The starting nanobody was modelled against a thioesterase-like protein from Xanthomonadales, with all three CDRs resting on the target's strands and adjoining loops.

Target: MTLPDTPLLARQLIQFMRSTIPLAKAMDLQLGGHDADSLTLFAPLQPNINDKGCAFGGSLVSVMTLSGWALVELALRQRGDDCDVFVGESTVRYLSPVWADFTSVARLPVDVGWAGFFRSLDSRGKARIEVSCVIPGDSGKPAATLIARFVAKRRAASAAVAGGTH

Starting nanobody: QVQLVETGGGLVQAGGSLRLSCAASGNISNVLLTGWFRQAPGKQRELVAAIIVGDLTRYADSVKGRFTISRDNTKGSVYLQMNSLKPEDTAVYYCAALILGRGGEVENYWGRGTQVTVSS

A model of the two together, with the target as the first chain:
């Protein structure tokens, strides 16, 4: 039988995110879209406002981080890989205020691909990948950018079961 | 290194239709967003419609239900179908793209624009 349709997996992943990460639910994050190399999260402005009525910087970095996390998690689920995904190091730039509902588009940078990532995961049970995330502004320029390294690790219990008998 | 060229502008009576086309040349492999922006004299440039990678579309409230953005995946061209045009739609319309470059840098490209004039 065919694997679950990718749009279904992506929607299930965002439902999982909202149900297991209380701040993701509080920010009211929704799936904006996806393809093989990208994932977009949508966030309404209202639950994410600061004292000035524009988007809170903590929400901006959180939505960008979660969009990158979701891109990696979706790729793992599409392969049936059972992993924990963590963000390691990230750099955020805040370029202009955000005065409306916003999106974060996560995408692999130029010269970064899934092949090396999955090769490392298959051989070592651990892999790293760099992801770029962008919140477009209303002027056609980015309002915020983030670049982050994510780490995927196969579950220790799975590794213990696979290798520990005898 | 990316060039964007708009076509399809012109003069049309209120209630009429126009279709704008945006042709892209150069390396467009890492496009994040392509969209249409417009600027009327004395006004700030504003978003009209955008298509984000993964086919999410956005529209300004003033054009919802009247304008449709679409993409030809084989050519990479982006179109704006403008129906039920009103005099307040009069503006220069620009095609713009956000493209992810090396090191996570986001590059912003603009066409020269095409004039749309809606007479009453």
């Amino acid at each position: 039988m065919t694997l679950p349709d990718t749009p279904l997996l992506a929607r299930q992943l965002i439902q999982f995110m909202r149900s297991t990460i209380p701040l993701a639910k509080a920010m009211d994050l929704q799936l904006g879209g996806h393809d093989a190399d990208s994932l977009t999260l949508f966030a309404p402005l209202q639950p994410n406002i600061n004292d000035k009525g524009c988007a809170f910087g903590g929400s901006l970095v959180s939505v960008m981080t979660l969009s990158g996390w979701a891109l990696v998690e979706l790729a793992l689920r599409q392969r049936g890989d059972d992993c924990d995904v963590f963000v390691g190091e990230s750099t955020v730039r805040y370029l202009s205020p955000v005065w409306a509902d916003f999106t974060s588009v996560a995408r692999l940078p130029v010269d970064v691909g899934w092949a090396g990532f999955f090769r490392s995961l298959d051989s070592r049970g651990k892999a790293r990948i760099e992801v770029s995330c962008v919140i477009p502004g209303d002027s056609g320029k980015p309002a915020a950018t983030l670049i982050a390294r994510f780490v995927a690790k196969r579950r220790a219990a799975s590794a213990a079961v696979a290798g520990g008998t005898h | 290194q990316v060039q964007l060229v708009e076509t399809g502008g012109g003069l049309v009576q209120a209630g009429g239709s126009l279709r704008l086309s945006c042709a892209a040349s150069g390396n467009i492999s890492n496009v994040l967003l392509t969209g249409w922006f417009r600027q009327a004299p004395g006004k700030q440039r504003e978003l009209v419609a955008a298509i984000i990678v993964g086919d999410l579309t956005r529209y300004a409230d003033s054009v919802k239900g009247r304008f449709t953005i679409s993409r030809d995946n084989t050519k990479g061209s982006v179109y704006l179908q403008m129906n039920s045009l009103k005099p307040e739609d009069t503006a220069v319309y620009y095609c713009a793209a956000l493209i992810l470059g090396r090191g996570g840098e986001v590059e912003n490209y603009w066409g020269r624009g095409t004039q749309v004039t809606v007479s009453s």

Numbering is sequential along each chain, without an antibody scheme. CDR1 hydrogen-bonded through its backbone to target Arg107, CDR2 lay against target Ser38 and Thr103, and CDR3 reached from target Asp111 to Pro142. All structures and mutational effects here were computed, not measured.

## Mutant 1: positions 54 and 102

With Gly54Ser + Arg102Gln, predicted binding fell far below that of the start. Ser54 in CDR2 added hydrogen bonds to target Gly32 and Thr40, but neutral Gln102 in CDR3 gave up arginine's salt bridge to target Asp111. Either mutation could have been responsible.

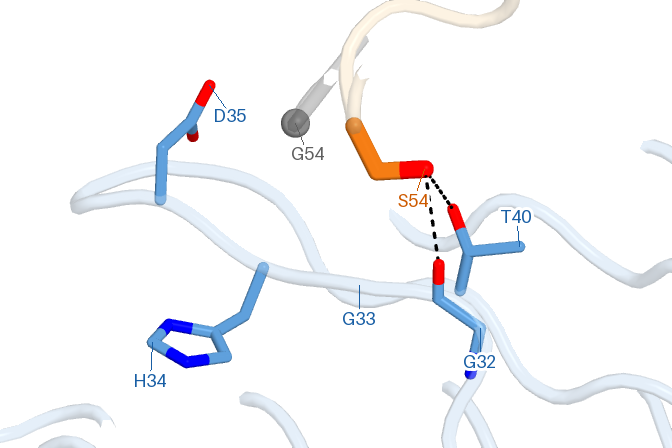
Gly54Ser near target Gly32 and Thr40, with old side chains gray, new ones orange and target residues blue. Each close-up shows one of several predicted models, with close polar atoms joined by dashes; the text counts only contacts that most of the models share.

## Mutant 2: positions 30 and 53

Asn30Ile + Val53Asn seemed to hurt modelled binding badly. Asn30 in CDR1 had only grazed target Arg107 through Val110, while Val53 in CDR2 had rested on target Ser38. No reliable pose emerged to explain the loss.

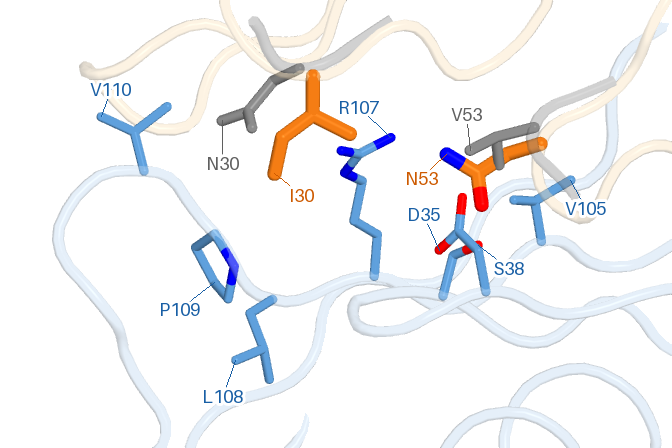
Val53Asn and Asn30Ile overlaid on the earlier pose, near target Ser38 and Arg107.

## Mutant 3: positions 54, 98 and 106

For Gly54Arg + Leu98Met + Val106His, computed binding was greatly diminished. Leu98 and Val106 in CDR3 had covered target Pro136, Val134 and Pro142. Polar histidine may have suited that greasy patch poorly, as might bulky arginine in place of glycine, but the pose was too uncertain to tell.

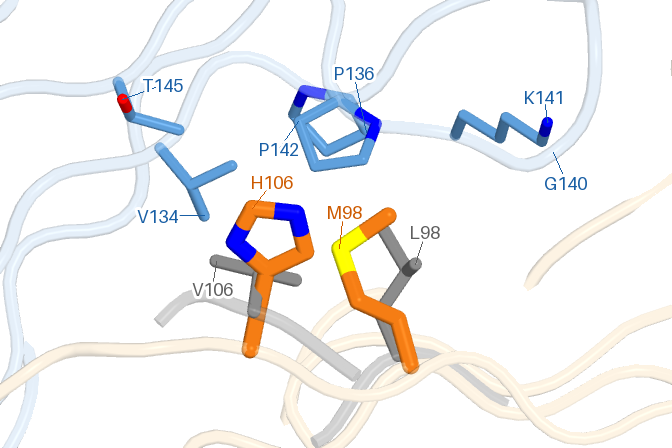
Leu98Met and Val106His near target Val134, Pro136 and Pro142.

## Mutant 4: position 33

With Leu33Met, the nanobody ranked above the start in predicted binding and became the best design so far. Both side chains packed from CDR1 against target Pro136. Flexible methionine perhaps fitted the ring better, though the contacts showed no obvious gain.

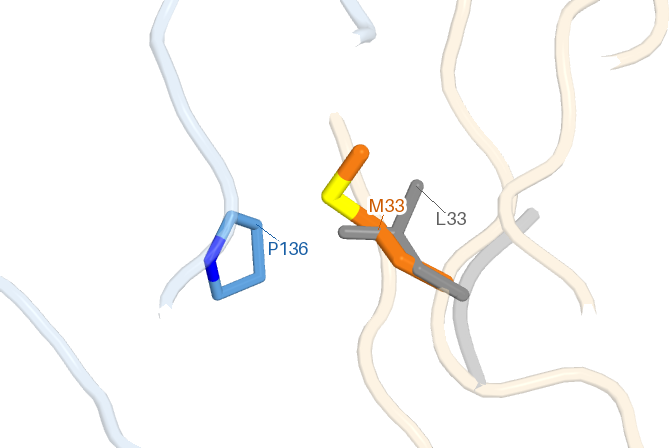
Leu33Met beside target Pro136.

## Mutant 5: positions 54 and 100

Gly54Thr + Leu100Glu appeared very damaging to predicted binding, and gave no dependable pose. Leu100 in CDR3 had lain against target Arg107, Pro109 and Ser132. Despite the nearby arginine, a charged side chain may have been a poor substitute for that packing, although Thr54 could equally have been at fault.

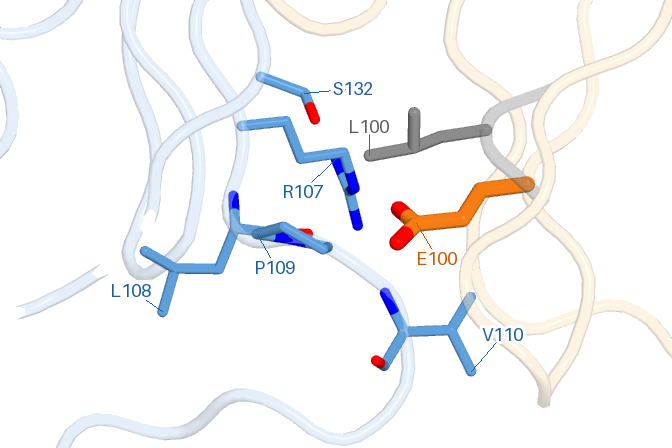
Leu100Glu overlaid on the earlier pose, near target Arg107, Pro109 and Ser132.

## Mutant 6: positions 58 and 101

Arg58Leu + Gly101Phe sharply diminished expected binding. Leucine could not maintain the salt bridge from CDR2 to target Asp138, and phenylalanine put a large ring where CDR3 had just brushed target Val110. Without a trustworthy pose, both remained suspects.

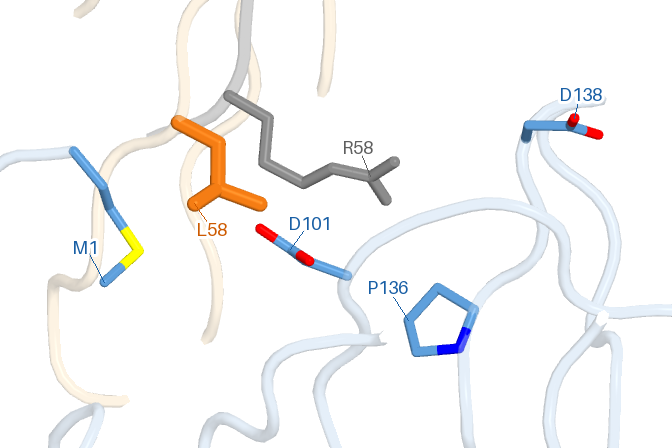
Arg58Leu near target Asp101 and Asp138.

## Mutant 7: positions 104 and 108

With Gly104Asn + Asn108Thr, predicted binding surpassed the best design so far, and both CDR3 mutations were kept. Where glycine had scarcely made contact, Asn104 hydrogen-bonded to target Ser132 and packed against Ile147. Thr108 preserved the hydrogen bond to the target Gly140 backbone and added packing there.

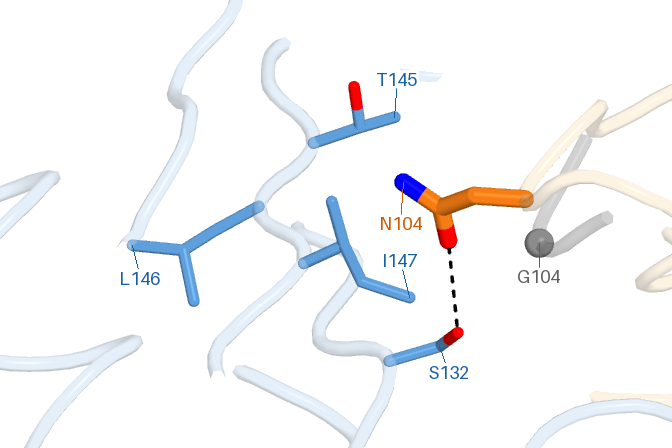
Gly104Asn beside target Ser132 and Ile147.

## Mutant 8: positions 30, 31 and 52

Asn30Gly + Val31Leu + Ile52Tyr seemed to help modelled binding, and all three were carried forward. In CDR1, a hydrogen bond to target Arg107 shifted from Asn30 to the Leu31 backbone. In CDR2, isoleucine had reached only target Thr103, whereas Tyr52 also covered Val105 and Pro136. That broader packing plausibly contributed. Binder Arg58 meanwhile left target Asp138, so that salt bridge looked dispensable.

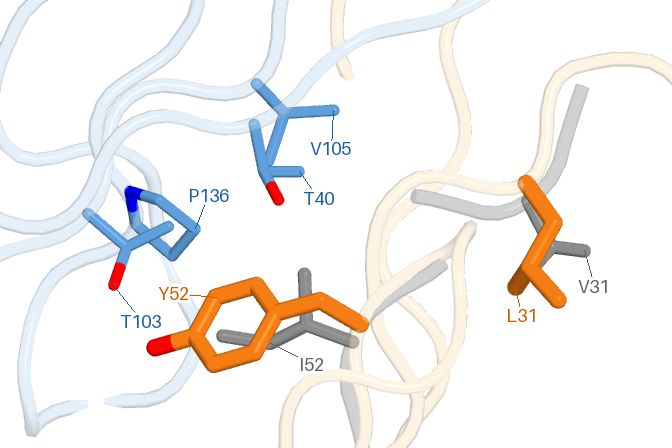
Ile52Tyr and Val31Leu, with target Thr103, Val105 and Pro136.

## Mutant 9: positions 53 and 106

Under Val53Ala + Val106Pro, computed binding was roughly preserved, and neither was adopted here. Ala53 traded packing on target Ser38 for a backbone hydrogen bond to Thr40, while Pro106 spread from target Pro142 onto Val134 and Thr145. Losing the binder's Arg102 salt bridge and some Tyr52 packing may have offset these gains.

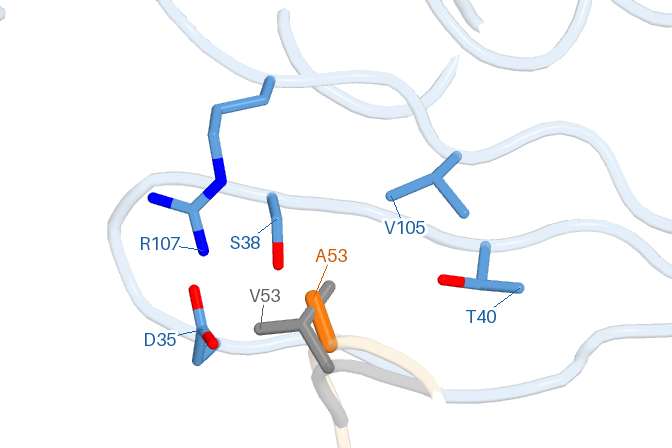
Val53Ala near target Ser38 and Thr40.

## Mutant 10: positions 53 and 56

With Val53Ala + Leu56Phe, the nanobody rose in predicted binding and became the best design so far. Ala53 made only glancing contacts, but Phe56 retained leucine's contacts with target Gly32 and Thr103 and added Phe42. Aromatic packing was the likelier contributor, although it was never tested alone. Binder Arg58 also exchanged a salt bridge with target Asp101 for packing and a hydrogen bond to its backbone.

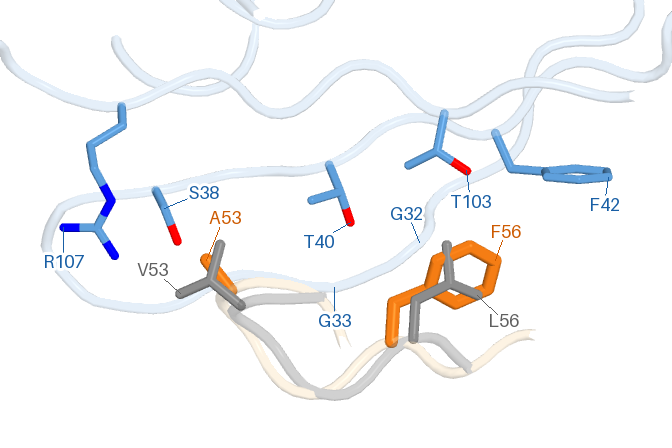
Leu56Phe and Val53Ala near target Gly32, Ser38, Phe42 and Thr103.

## Mutant 11: position 31

Leu31Trp seemed to matter little for predicted binding, so leucine stayed. Tryptophan found no lasting contact, and the backbone hydrogen bond to target Arg107 passed to binder Gly30. This stretch of CDR1 apparently worked mainly through its backbone.

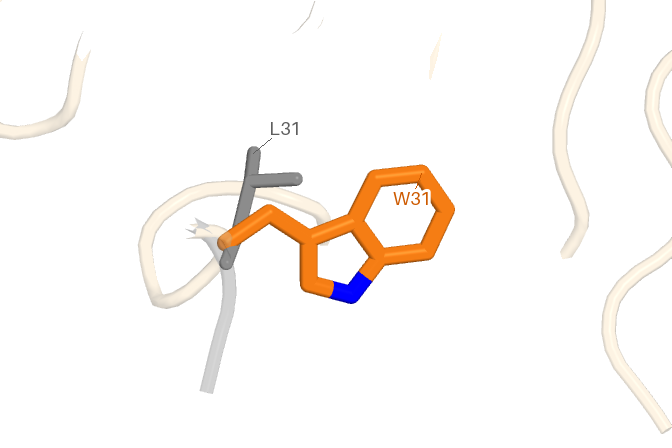
Leu31Trp, with no target residue close enough to draw.

## Mutant 12: positions 31, 54 and 58

For Leu31Phe + Gly54Gln + Arg58Tyr, modelled binding was much diminished. Phe31 kept the backbone bond to target Arg107, but the pose changed. Gln54 bonded to target Ser38 and Thr40 in place of glycine's backbone bond to Asp35, and Tyr58 left target Phe42 and Asp101 for Ser139 and Gly140. The CDR2 mutations may have unseated the loop.

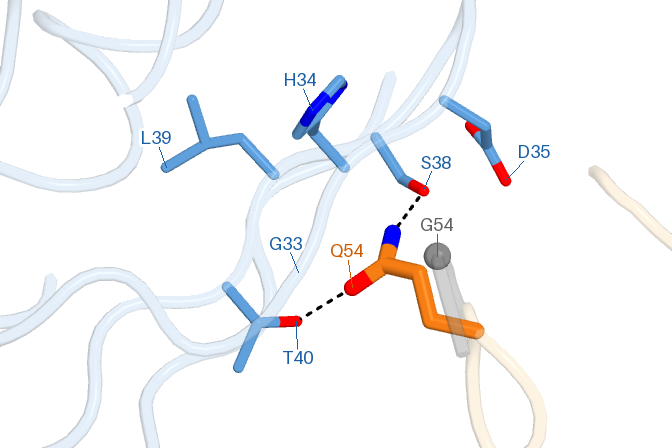
Gly54Gln near target His34, Ser38 and Thr40.

## Mutant 13: positions 54, 56 and 100

With Gly54His + Phe56Lys + Leu100Met, predicted binding ranked far below the best design so far. His54 bonded extensively along target Gly33 to Thr40, and Met100 added target Val134. However, Lys56 retained only target Phe42, and binder Leu32, Met33 and Tyr52 each lost packing. Bulk at 54 perhaps gained local contacts at the expense of the wider fit.

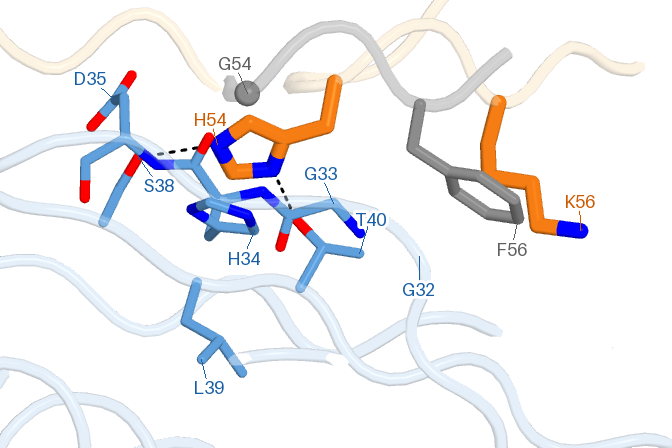
Gly54His and Phe56Lys near target Gly33, His34, Asp35 and Thr40.

## Mutant 14: positions 54 and 100

Gly54Lys + Leu100Asp appeared to hurt computed binding severely. Lys54 leaned on target His34 and lost the backbone bond to Asp35. Asp100 hydrogen-bonded to target Ser132 but gave up leucine's packing, forming no salt bridge with Arg107. The two effects could not be separated.

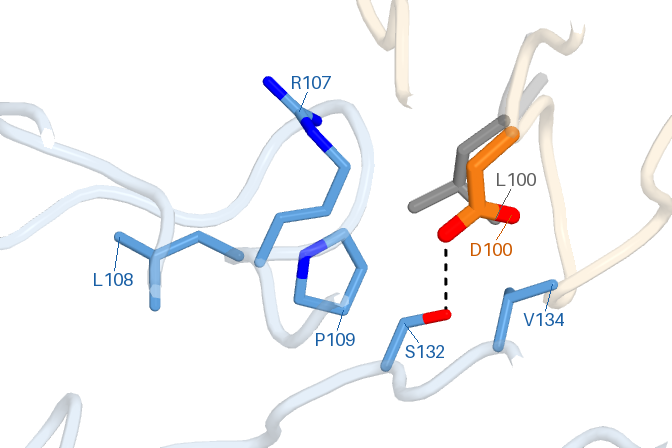
Leu100Asp near target Arg107 and Ser132.

## Mutant 15: positions 52 and 108

Tyr52Trp + Thr108Asn left predicted binding greatly diminished. Trp52 held target Val105 and Pro136 but lost Thr103, Asn108 no longer gripped target Gly140, and the binder's Arg102 salt bridge disappeared. Since Asn108 had bonded to Gly140 in earlier designs, the larger ring may have shifted the interface.

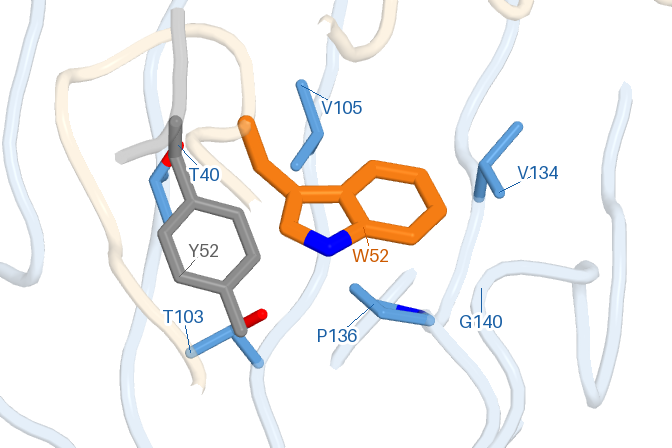
Tyr52Trp near target Thr103, Val105 and Pro136.

## What the target favors

The best design overall was mutant 10, with a confidently modelled interface and predicted binding far above the start. It carried Asn30Gly + Val31Leu + Leu33Met + Ile52Tyr + Val53Ala + Leu56Phe + Gly104Asn + Asn108Thr.

Final nanobody: QVQLVETGGGLVQAGGSLRLSCAASGNISGLLMTGWFRQAPGKQRELVAAIYAGDFTRYADSVKGRFTISRDNTKGSVYLQMNSLKPEDTAVYYCAALILGRGNEVETYWGRGTQVTVSS

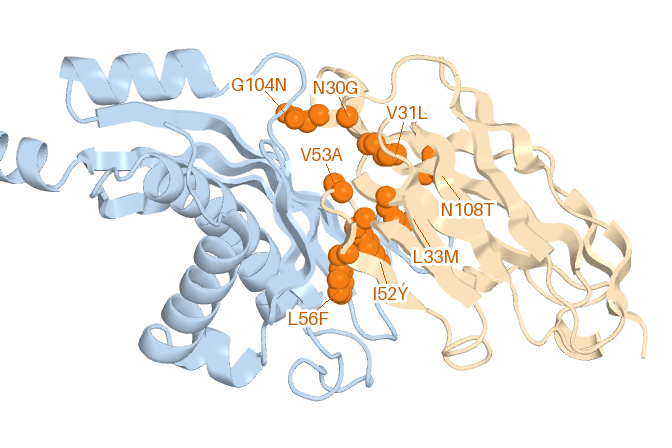
The final complex, with the target pale blue, the nanobody pale orange and mutated side chains as orange spheres.

The predictions favor hydrophobic and aromatic cover across the target's Phe42, Thr103, Val105, Val134 and Pro136, supplied by binder Leu32, Met33, Tyr52, Phe56, Leu98 and Val106. Only the Met33 gain was shown in isolation. Polar anchors surround this patch: the CDR1 backbone to target Arg107, binder Arg58 to target Asp101, Arg102 to target Asp111, Asn104 to target Glu130 in the final model, and Thr108 to target Gly140.

They also favor keeping binder Gly54, since every mutant replacing it fared far worse, even with extra hydrogen bonds, though always alongside other mutations. With the same caveat, they argue against acidic residues at binder position 100, lysine at 56, tryptophan at 52, and removing arginine from 58 or 102.